A glutamate in a surface loop stands out at this site, touched by four consecutive residues of the starting binder. It belongs to the target, a NifB/NifX family molybdenum-iron cluster-binding protein from Euryarchaeota. The binder is a 120-residue nanobody, numbered sequentially rather than by an antibody scheme. All structures and binding effects described here are computed, not measured.

Target: MKLAVTFSDGEVFGHFGKTEEFKIYEINDGKIMSSTVKDTGGRGHGDIVNFLKEENIDVLICGGLGNGAKNLIEANGIRLYSGITGSADKVAEEFAAGRLSRCTDANCKEHDDGHDCSCGCH

Starting nanobody: QLQLVESGGGLVQAGGSLRLSCTASGRTYPMGWFRQGPGKEREFVARIKRISGKTYYADSVKGRFTISRDNAKNTLYLQMNSLKSEDTAVYYCAAARYWDEGGSGNIASWGKGTRVTVSS

A model of the two together, with the target as the first chain:
Amino acid sequence: MKLAVTFSDGEVFGHFGKTEEFKIYEINDGKIMSSTVKDTGGRGHGDIVNFLKEENIDVLICGGLGNGAKNLIEANGIRLYSGITGSADKVAEEFAAGRLSRCTDANCKEHDDGHDCSCGCH
Amino acid sequence: QLQLVESGGGLVQAGGSLRLSCTASGRTYPMGWFRQGPGKEREFVARIKRISGKTYYADSVKGRFTISRDNAKNTLYLQMNSLKSEDTAVYYCAAARYWDEGGSGNIASWGKGTRVTVSS
Repeated sequence: MKLAVTFSDGEVFGHFGKTEEFKIYEINDGKIMSSTVKDTGGRGHGDIVNFLKEENIDVLICGGLGNGAKNLIEANGIRLYSGITGSADKVAEEFAAGRLSRCTDANCKEHDDGHDCSCGCH
Repeated sequence: QLQLVESGGGLVQAGGSLRLSCTASGRTYPMGWFRQGPGKEREFVARIKRISGKTYYADSVKGRFTISRDNAKNTLYLQMNSLKSEDTAVYYCAAARYWDEGGSGNIASWGKGTRVTVSS
């Protein structure tokens, strides 16, 4: 399976719509087989979703996102973990091991663009 | 439609300087510079991240070339100092749907190029 993490300087990036990079992990049998960083240049929500589909991403881990982005991601068959912070590699390892919860809303934050971060469990 | 227009090429003596510009119209993509010398393959020169401004350079130009951008004008620059005859090439602006490590990426569009000739 393929996991994408919104990414900056080794960390999960806090704003889905503003993420400049994604770190993409190949995961088989609970093990990370490889990873690569792709610089997408901070594209808008629709372009990001098209990128994720073109890369055959099964799961997205991110920090904050709006309900519109959440709905678009899930409508395209991508599993979503939001409200996640910390080291991207450590978070990816926790996910691969089945230890990452989809309900991490305590890490959800309000963004300066006037949109509230979604804090609900899926 | 994405269009890339380079300018600033010309003839310059070794040790001289030139500044290249590339203005993009249409969709916003992360951008970089490539070049193709006589009888050579097109090679990566430099790229800059659109938001953070982090830069990446080919080893052959590090310390001599500086890439920069003006996001408000959608314009990419390449300041080339201490030019050598080996820098003689057609310089291409490129827009990538994404960049991988270094100078690799999924290129969406190329400019037509601007010629730089460095004479002894």

That glutamate is Glu20, and its partners are Lys49, Arg50, Ile51 and Ser52 in the binder's second binding loop. Nearby, the target runs from a strand bearing Lys38 and Asp39 into a glycine-rich loop, Thr40 to Gly44, where the binder's first and third loops also settle. Binder Arg27 and Arg47 form salt bridges with target Asp47 and Asp39, respectively. Each mutant is compared with the parent, the best design up to that point.

Start with Ile51Arg/Trp99Asn. In the parent, Ile51 rests against target Glu20 and hydrogen-bonds to it through its backbone, while Trp99 lies against target Asp39 and pairs with it backbone to backbone. The double replacement is likely a large setback. No reliable bound structure emerges. Losing two hydrophobic side chains may remove support for those backbone bonds, but the effects cannot be separated.

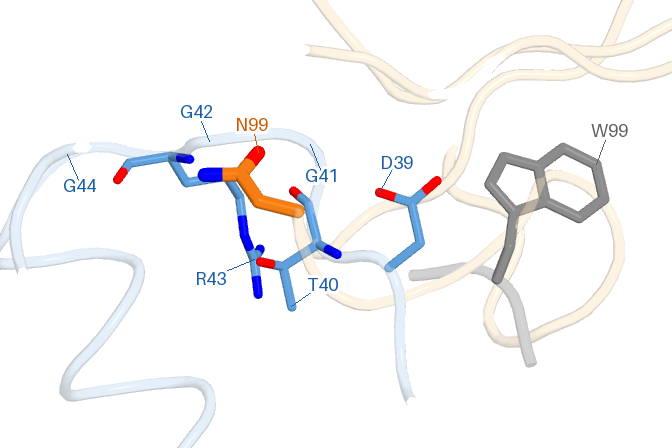
Trp99Asn overlaid on the parent's pose, with the old side chain gray, the new one orange and target Asp39 to Gly44 blue. These views use one predicted model apiece and draw its polar contacts as dashes; the discussion ignores those that don't recur across predictions.

Ile51Asp changes only the isoleucine lying against target Glu20. Honestly, this mutant looks like a step backward in the prediction. The backbone bond survives, but two carboxylates now sit close together and probably repel. Binder Arg50 also loses its backbone bond to that glutamate, and binder Tyr29 comes off target Arg43.

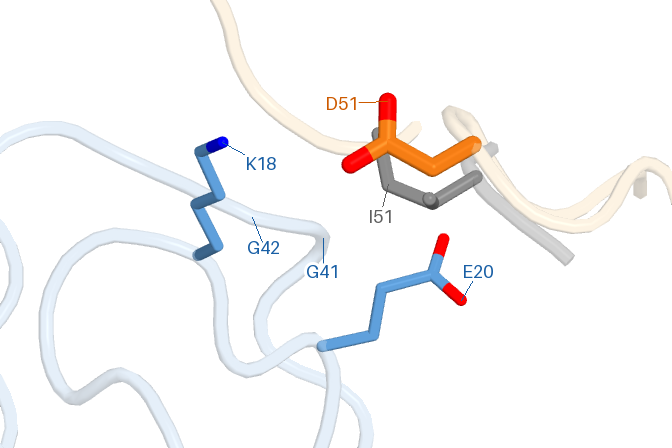
Ile51Asp beside target Lys18, Glu20, Gly41 and Gly42.

Trp99Lys exchanges the ring covering target Asp39 for a positive charge. When introduced into this binder, it is predicted to impair binding severely, and the complex can no longer be placed with confidence. Opposite charge is evidently not enough: a flexible lysine probably cannot supply the broad packing surface of an indole.

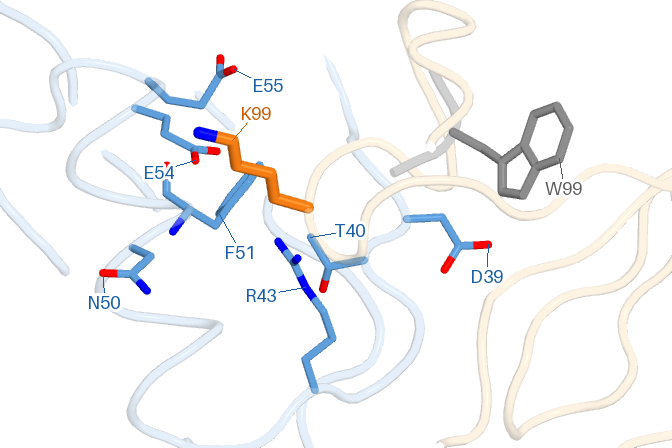
Trp99Lys overlaid on the parent's pose, near target Asp39, Thr40, Arg43, Phe51 and Glu54.

Tyr29His alters the first-loop ring that leans on target Arg43. After this replacement, the computed affinity is about the same. Histidine only grazes the arginine, which suggests that the tyrosine's packing contributes little. The parent stays.

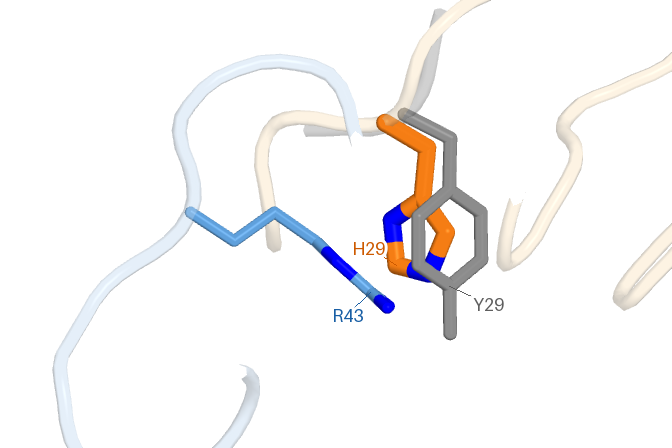
Tyr29His next to target Arg43.

Binder Lys49 lies against target Glu20, Glu21 and Asp39, with a salt bridge to Glu21. If Lys49Leu is applied, binding is expected to go down. Leucine touches the same three acids but offers them no polar partner, a likely cost. Binder Tyr56 picks up a hydrogen bond to target Glu21, while packing on target Gly41 and Arg43 is lost.

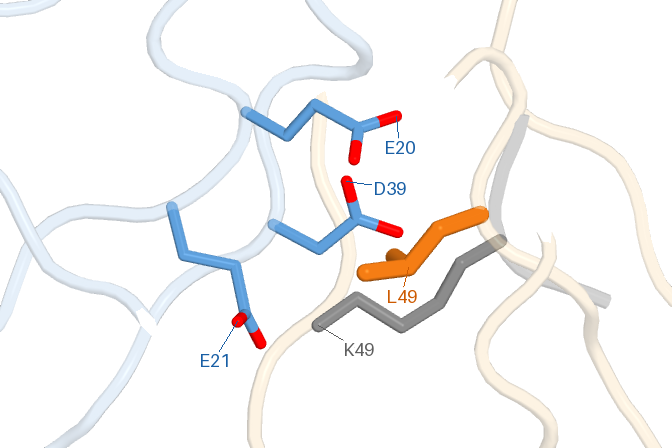
Lys49Leu among target Glu20, Glu21 and Asp39.

Pro30Asp/Tyr98His replaces a proline resting on target Thr40 and Gly41, and a tyrosine that contacts target Lys38, Thr40 and Phe51 and hydrogen-bonds to Glu55. This variant is one to drop, predicted to bind far worse. It yields no dependable pose to inspect, though an added carboxylate may be unwelcome so near the target's acids.

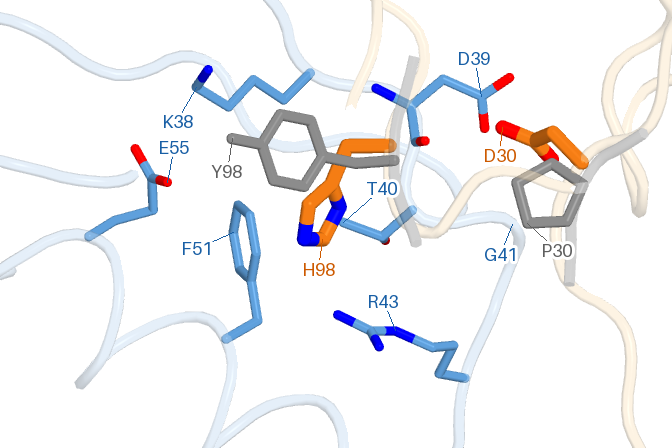
Pro30Asp/Tyr98His overlaid on the parent's pose, with target Lys38 to Gly41, Phe51 and Glu55.

Arg97Gly removes a third-loop side chain that only brushes target Asp39, Thr40 and Arg43. It is likely a setback. The glycine backbone bonds to target Arg43 and binder Lys49 gains a salt bridge to target Glu20, but binder Tyr29 and Arg50 lose packing. Extra loop flexibility or the lost positive charge may outweigh the new bonds.

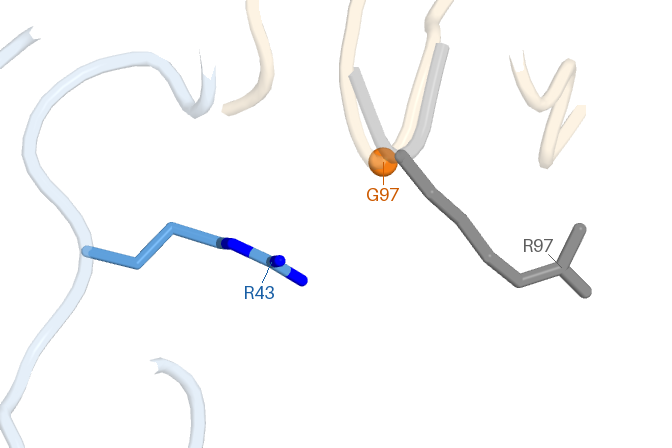
Arg97Gly beside target Arg43.

Tyr98His now comes alone, changing the ring that spans target Lys38, Thr40 and Phe51 and bonds to Glu55. Honestly, the modelled mutant looks like a wash, and it is not kept. Histidine preserves the packing and bonds to target Lys38 instead, so the Glu55 bond seems dispensable. This points to Pro30Asp, alone or in combination, as the trouble in the earlier pair.

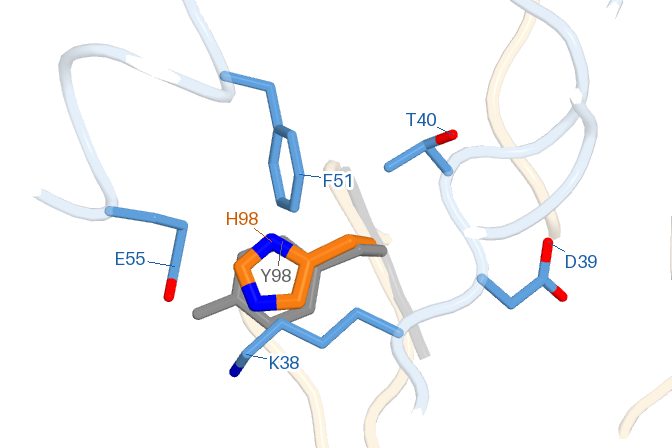
Tyr98His with target Lys38, Asp39, Thr40, Phe51 and Glu55.

Pro30His/Lys54Arg changes the proline over target Thr40 and Gly41, plus a lysine that scarcely reaches target Asp9. Introduced together, these replacements greatly impair predicted binding. No trustworthy arrangement of the complex results. Position 30 is the likelier culprit because it sits closer to the target, although this pair cannot prove it.

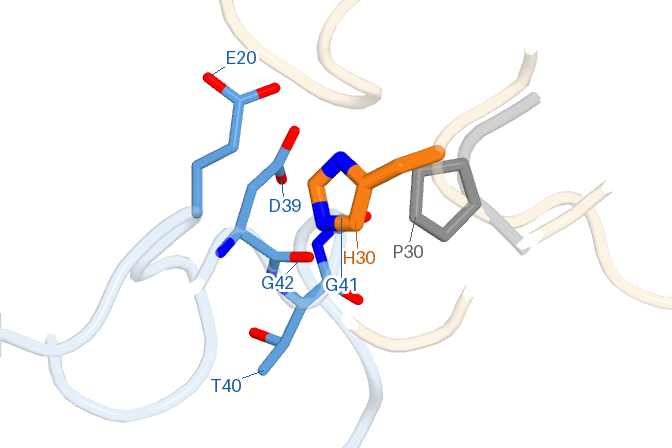
Pro30His overlaid on the parent's pose, near target Glu20 and Asp39 to Gly42.

Lys49Leu/Ile107Pro replaces the lysine bridging to target Glu21 and an isoleucine with no lasting target contact. After both changes, the modelled affinity is lower. Pro107 stays off the target, and leucine again sits among three acids. New salt bridges, from binder Lys54 to target Glu21 and binder Arg97 to target Glu54, apparently fail to compensate.

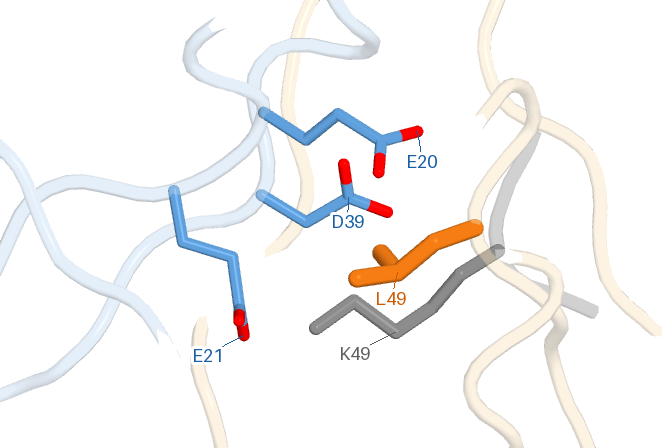
Lys49Leu in the double mutant, facing target Glu20, Glu21 and Asp39.

Pro30Met/Ser52Gln enlarges both the proline against target Thr40 and Gly41 and a serine that holds target Glu20 through backbone and hydroxyl. If the pair is applied, predicted binding goes down sharply. The bound geometry is uncertain, so crowding at either close contact is only a plausible explanation.

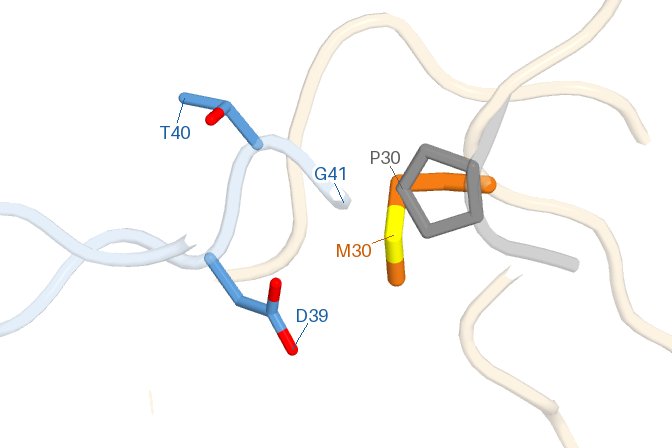
Pro30Met near target Asp39, Thr40 and Gly41.

Asp100Thr removes the binder's salt bridge to target Lys38. This variant is a keeper, predicted to bind better, and becomes the parent. Threonine lies against the lysine, and binder Tyr98 moves its hydrogen bond from target Glu55 to Lys38. An exposed salt bridge is often worth little, and shedding a negative charge may help against this largely acidic site.

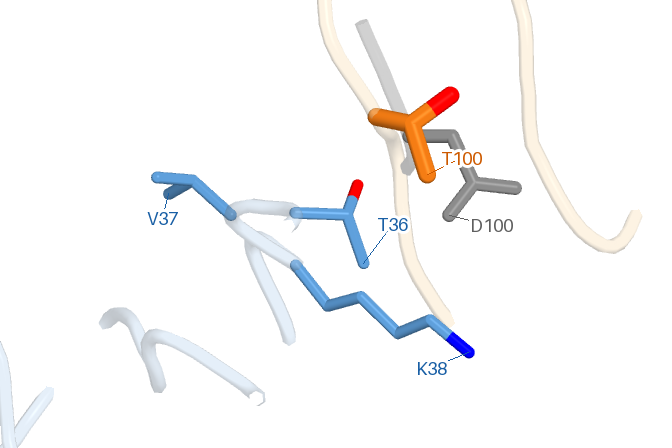
Asp100Thr alongside target Thr36, Val37 and Lys38.

Pro30Gly/Lys49Asn shrinks the proline on target Thr40 and Gly41 and the lysine paired with target Glu21. It is likely an improvement, and both replacements are carried forward. Gly30 makes a backbone-to-backbone bond with target Thr40, while Asn49 hydrogen-bonds to target Glu20 and Asp39. Binder Arg50 now pairs its backbone with target Gly41, and binder Ile51 reaches target Lys18, though Tyr98 gives up its bond to target Lys38 and its packing on Thr40. Smaller residues may let the backbones approach, with asparagine supplying the polar bonds that leucine lacks. Neither replacement can claim the gain alone.

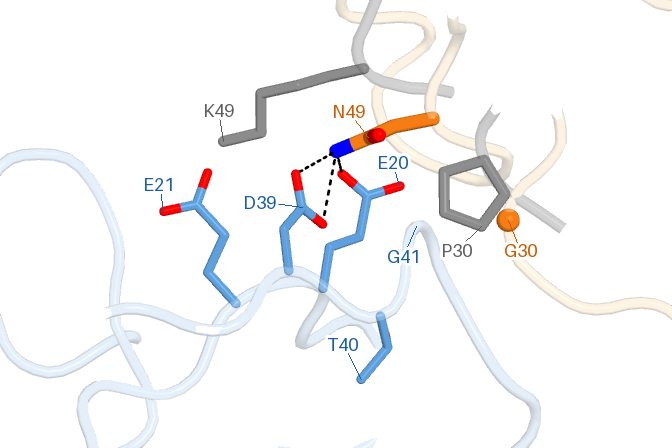
Pro30Gly/Lys49Asn with target Glu20, Glu21 and Asp39 to Gly41.

Thr28Asp/Ile107Val changes two binder residues that have no persistent contact with the target. Honestly, the mutant looks like a large step backward in the prediction. Asp28 just skims target Gly42, and Val107 stays clear. Two backbone bonds disappear, from binder Gly30 to target Thr40 and binder Arg50 to target Glu20. The loops may shift, but the replaced residues' own contacts do not explain so large a loss.

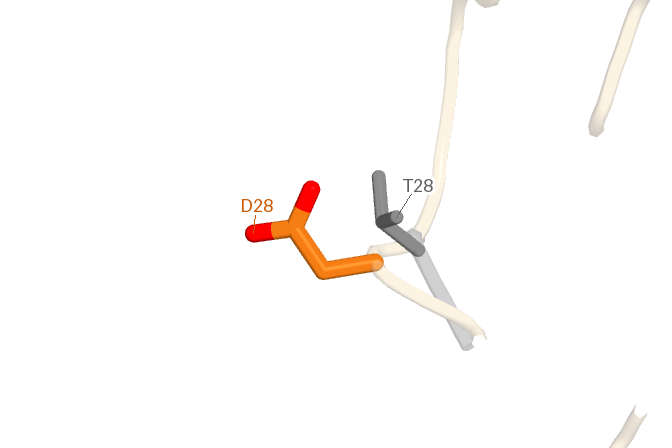
Thr28Asp, with no target residue close enough to be drawn.

Thr28Asp/Tyr29Arg combines the same aspartate with replacement of a tyrosine that, in this parent, only grazes target Thr40. When introduced, the pair improves predicted binding and gives the new parent. Arg29 forms a salt bridge with target Asp47 and lies against target Arg43 despite their like charges. Asp28 makes only glancing contacts, and binder Gly30 loses its bond to target Thr40. Since both mutants carrying Asp28 lose that bond, the arginine's salt bridge is a plausible source of the gain, though Tyr29Arg is not tested alone.

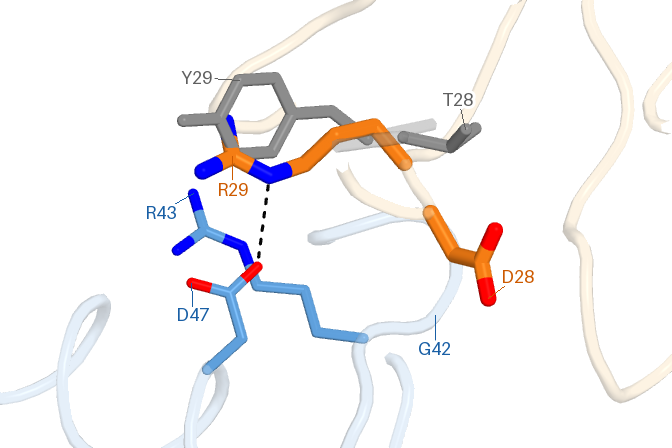
Thr28Asp/Tyr29Arg beside target Gly42, Arg43 and Asp47.

Arg50Thr/Ser52Lys returns to the second loop. Binder Arg50 bonds through its backbone to target Glu20 and Gly41 and rests on Gly42, while binder Ser52 bonds twice to Glu20. After these replacements, the computed affinity is much lower. Thr50 holds target Gly41 and Lys52 reaches target Ser8, but Glu20 loses hydrogen bonds from binder positions 49, 50 and 52. That thinned network probably matters, as may the loss of binder Arg29's salt bridge.

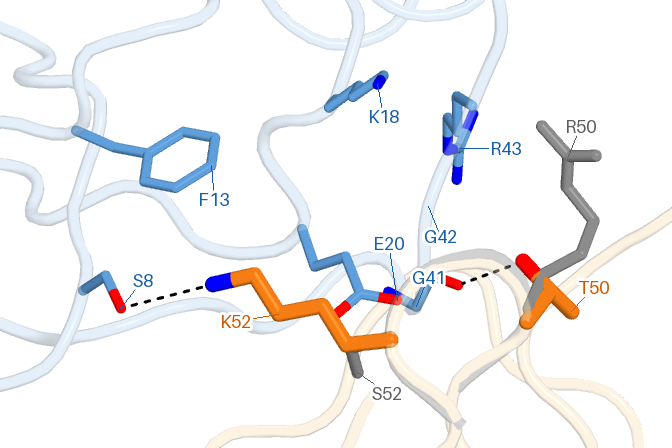
Arg50Thr/Ser52Lys among target Ser8, Phe13, Lys18, Glu20 and Gly41 to Arg43.

Arg50Gln/Ser52His replaces the same two partners of target Glu20. If it is applied, binding is expected to fall steeply. Gln50 and His52 both still bond to the glutamate, and the histidine also meets target Phe13. However, the backbone pairing with target Gly41 goes, binder Asn49 loses its bond to Glu20, and binder Arg29 leaves target Arg43 and Asp47. New contacts, including binder Lys54 with target Asp9, suggest a shift into a less favorable fit.

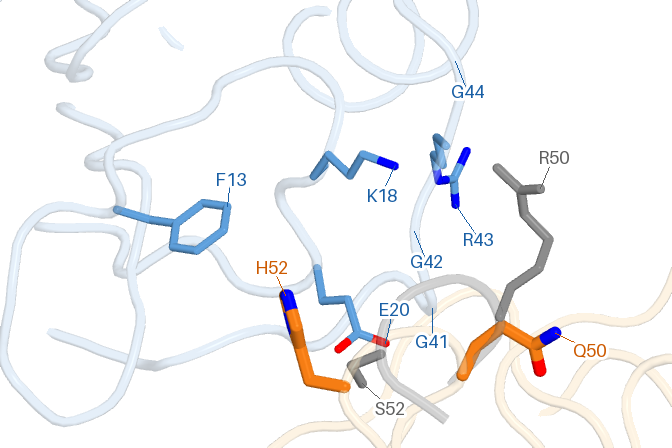
Arg50Gln/Ser52His among target Phe13, Lys18, Glu20 and Gly41 to Gly44.

Asp28Glu/Gly30Met lengthens two binder residues that lightly touch the target's glycine-rich loop. This variant is a drop, with far weaker predicted binding and no convincing pose. Methionine may not fit at position 30, consistent with the earlier mutants there, although a contribution from Glu28 cannot be excluded.

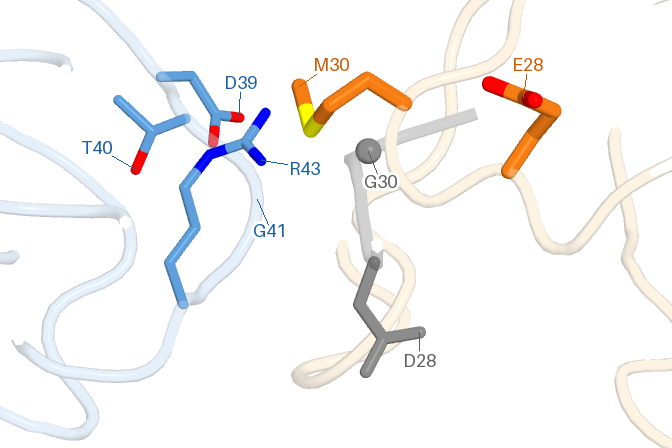
Asp28Glu/Gly30Met near target Asp39, Thr40, Gly41 and Arg43.

The best design overall is Thr28Asp/Tyr29Arg/Pro30Gly/Lys49Asn/Asp100Thr. Its interface is modelled with confidence, and it is predicted to bind far better than the starting nanobody.

Final nanobody: QLQLVESGGGLVQAGGSLRLSCTASGRDRGMGWFRQGPGKEREFVARINRISGKTYYADSVKGRFTISRDNAKNTLYLQMNSLKSEDTAVYYCAAARYWTEGGSGNIASWGKGTRVTVSS

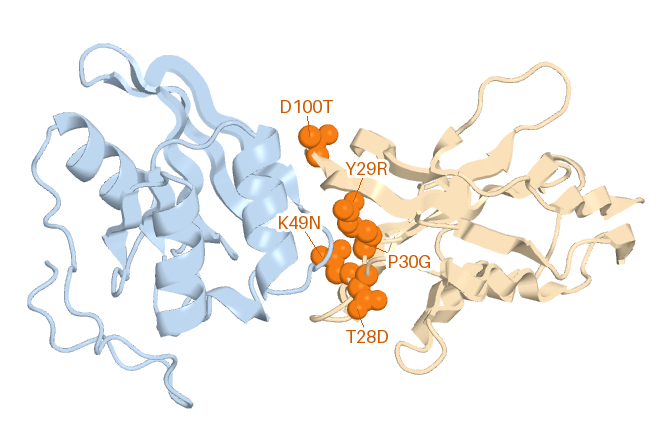
The whole final complex, with the target pale blue, the binder pale orange and side chains that differ from the start as orange spheres.

The predictions favor a binder that surrounds target Glu20 with hydrogen bonds and fits closely along target Asp39 to Gly42. Binder positions 49 to 52 do much of this, largely through their backbone. The preferred set is a polar Asn49 rather than leucine, Arg50, a hydrophobic Ile51 and a small Ser52, with the evidence for Asn49, Arg50 and Ser52 coming from paired replacements. At target Asp39, the favored partners are the broad ring of binder Trp99 and the salt bridge from binder Arg47, which is never varied.

In the binder's first loop, the predictions favor glycine at 30, with arginines at 27 and 29 facing target Asp47. In the third, they favor keeping Arg97, a ring at 98 against target Lys38 and Phe51, and neutral threonine over aspartate at 100. They argue against an acid at binder position 51, against trading Trp99 for a polar side chain, and against aspartate, histidine or methionine at 30. They also caution against accepting new contacts at the edge of the site at the expense of the bonds around target Glu20.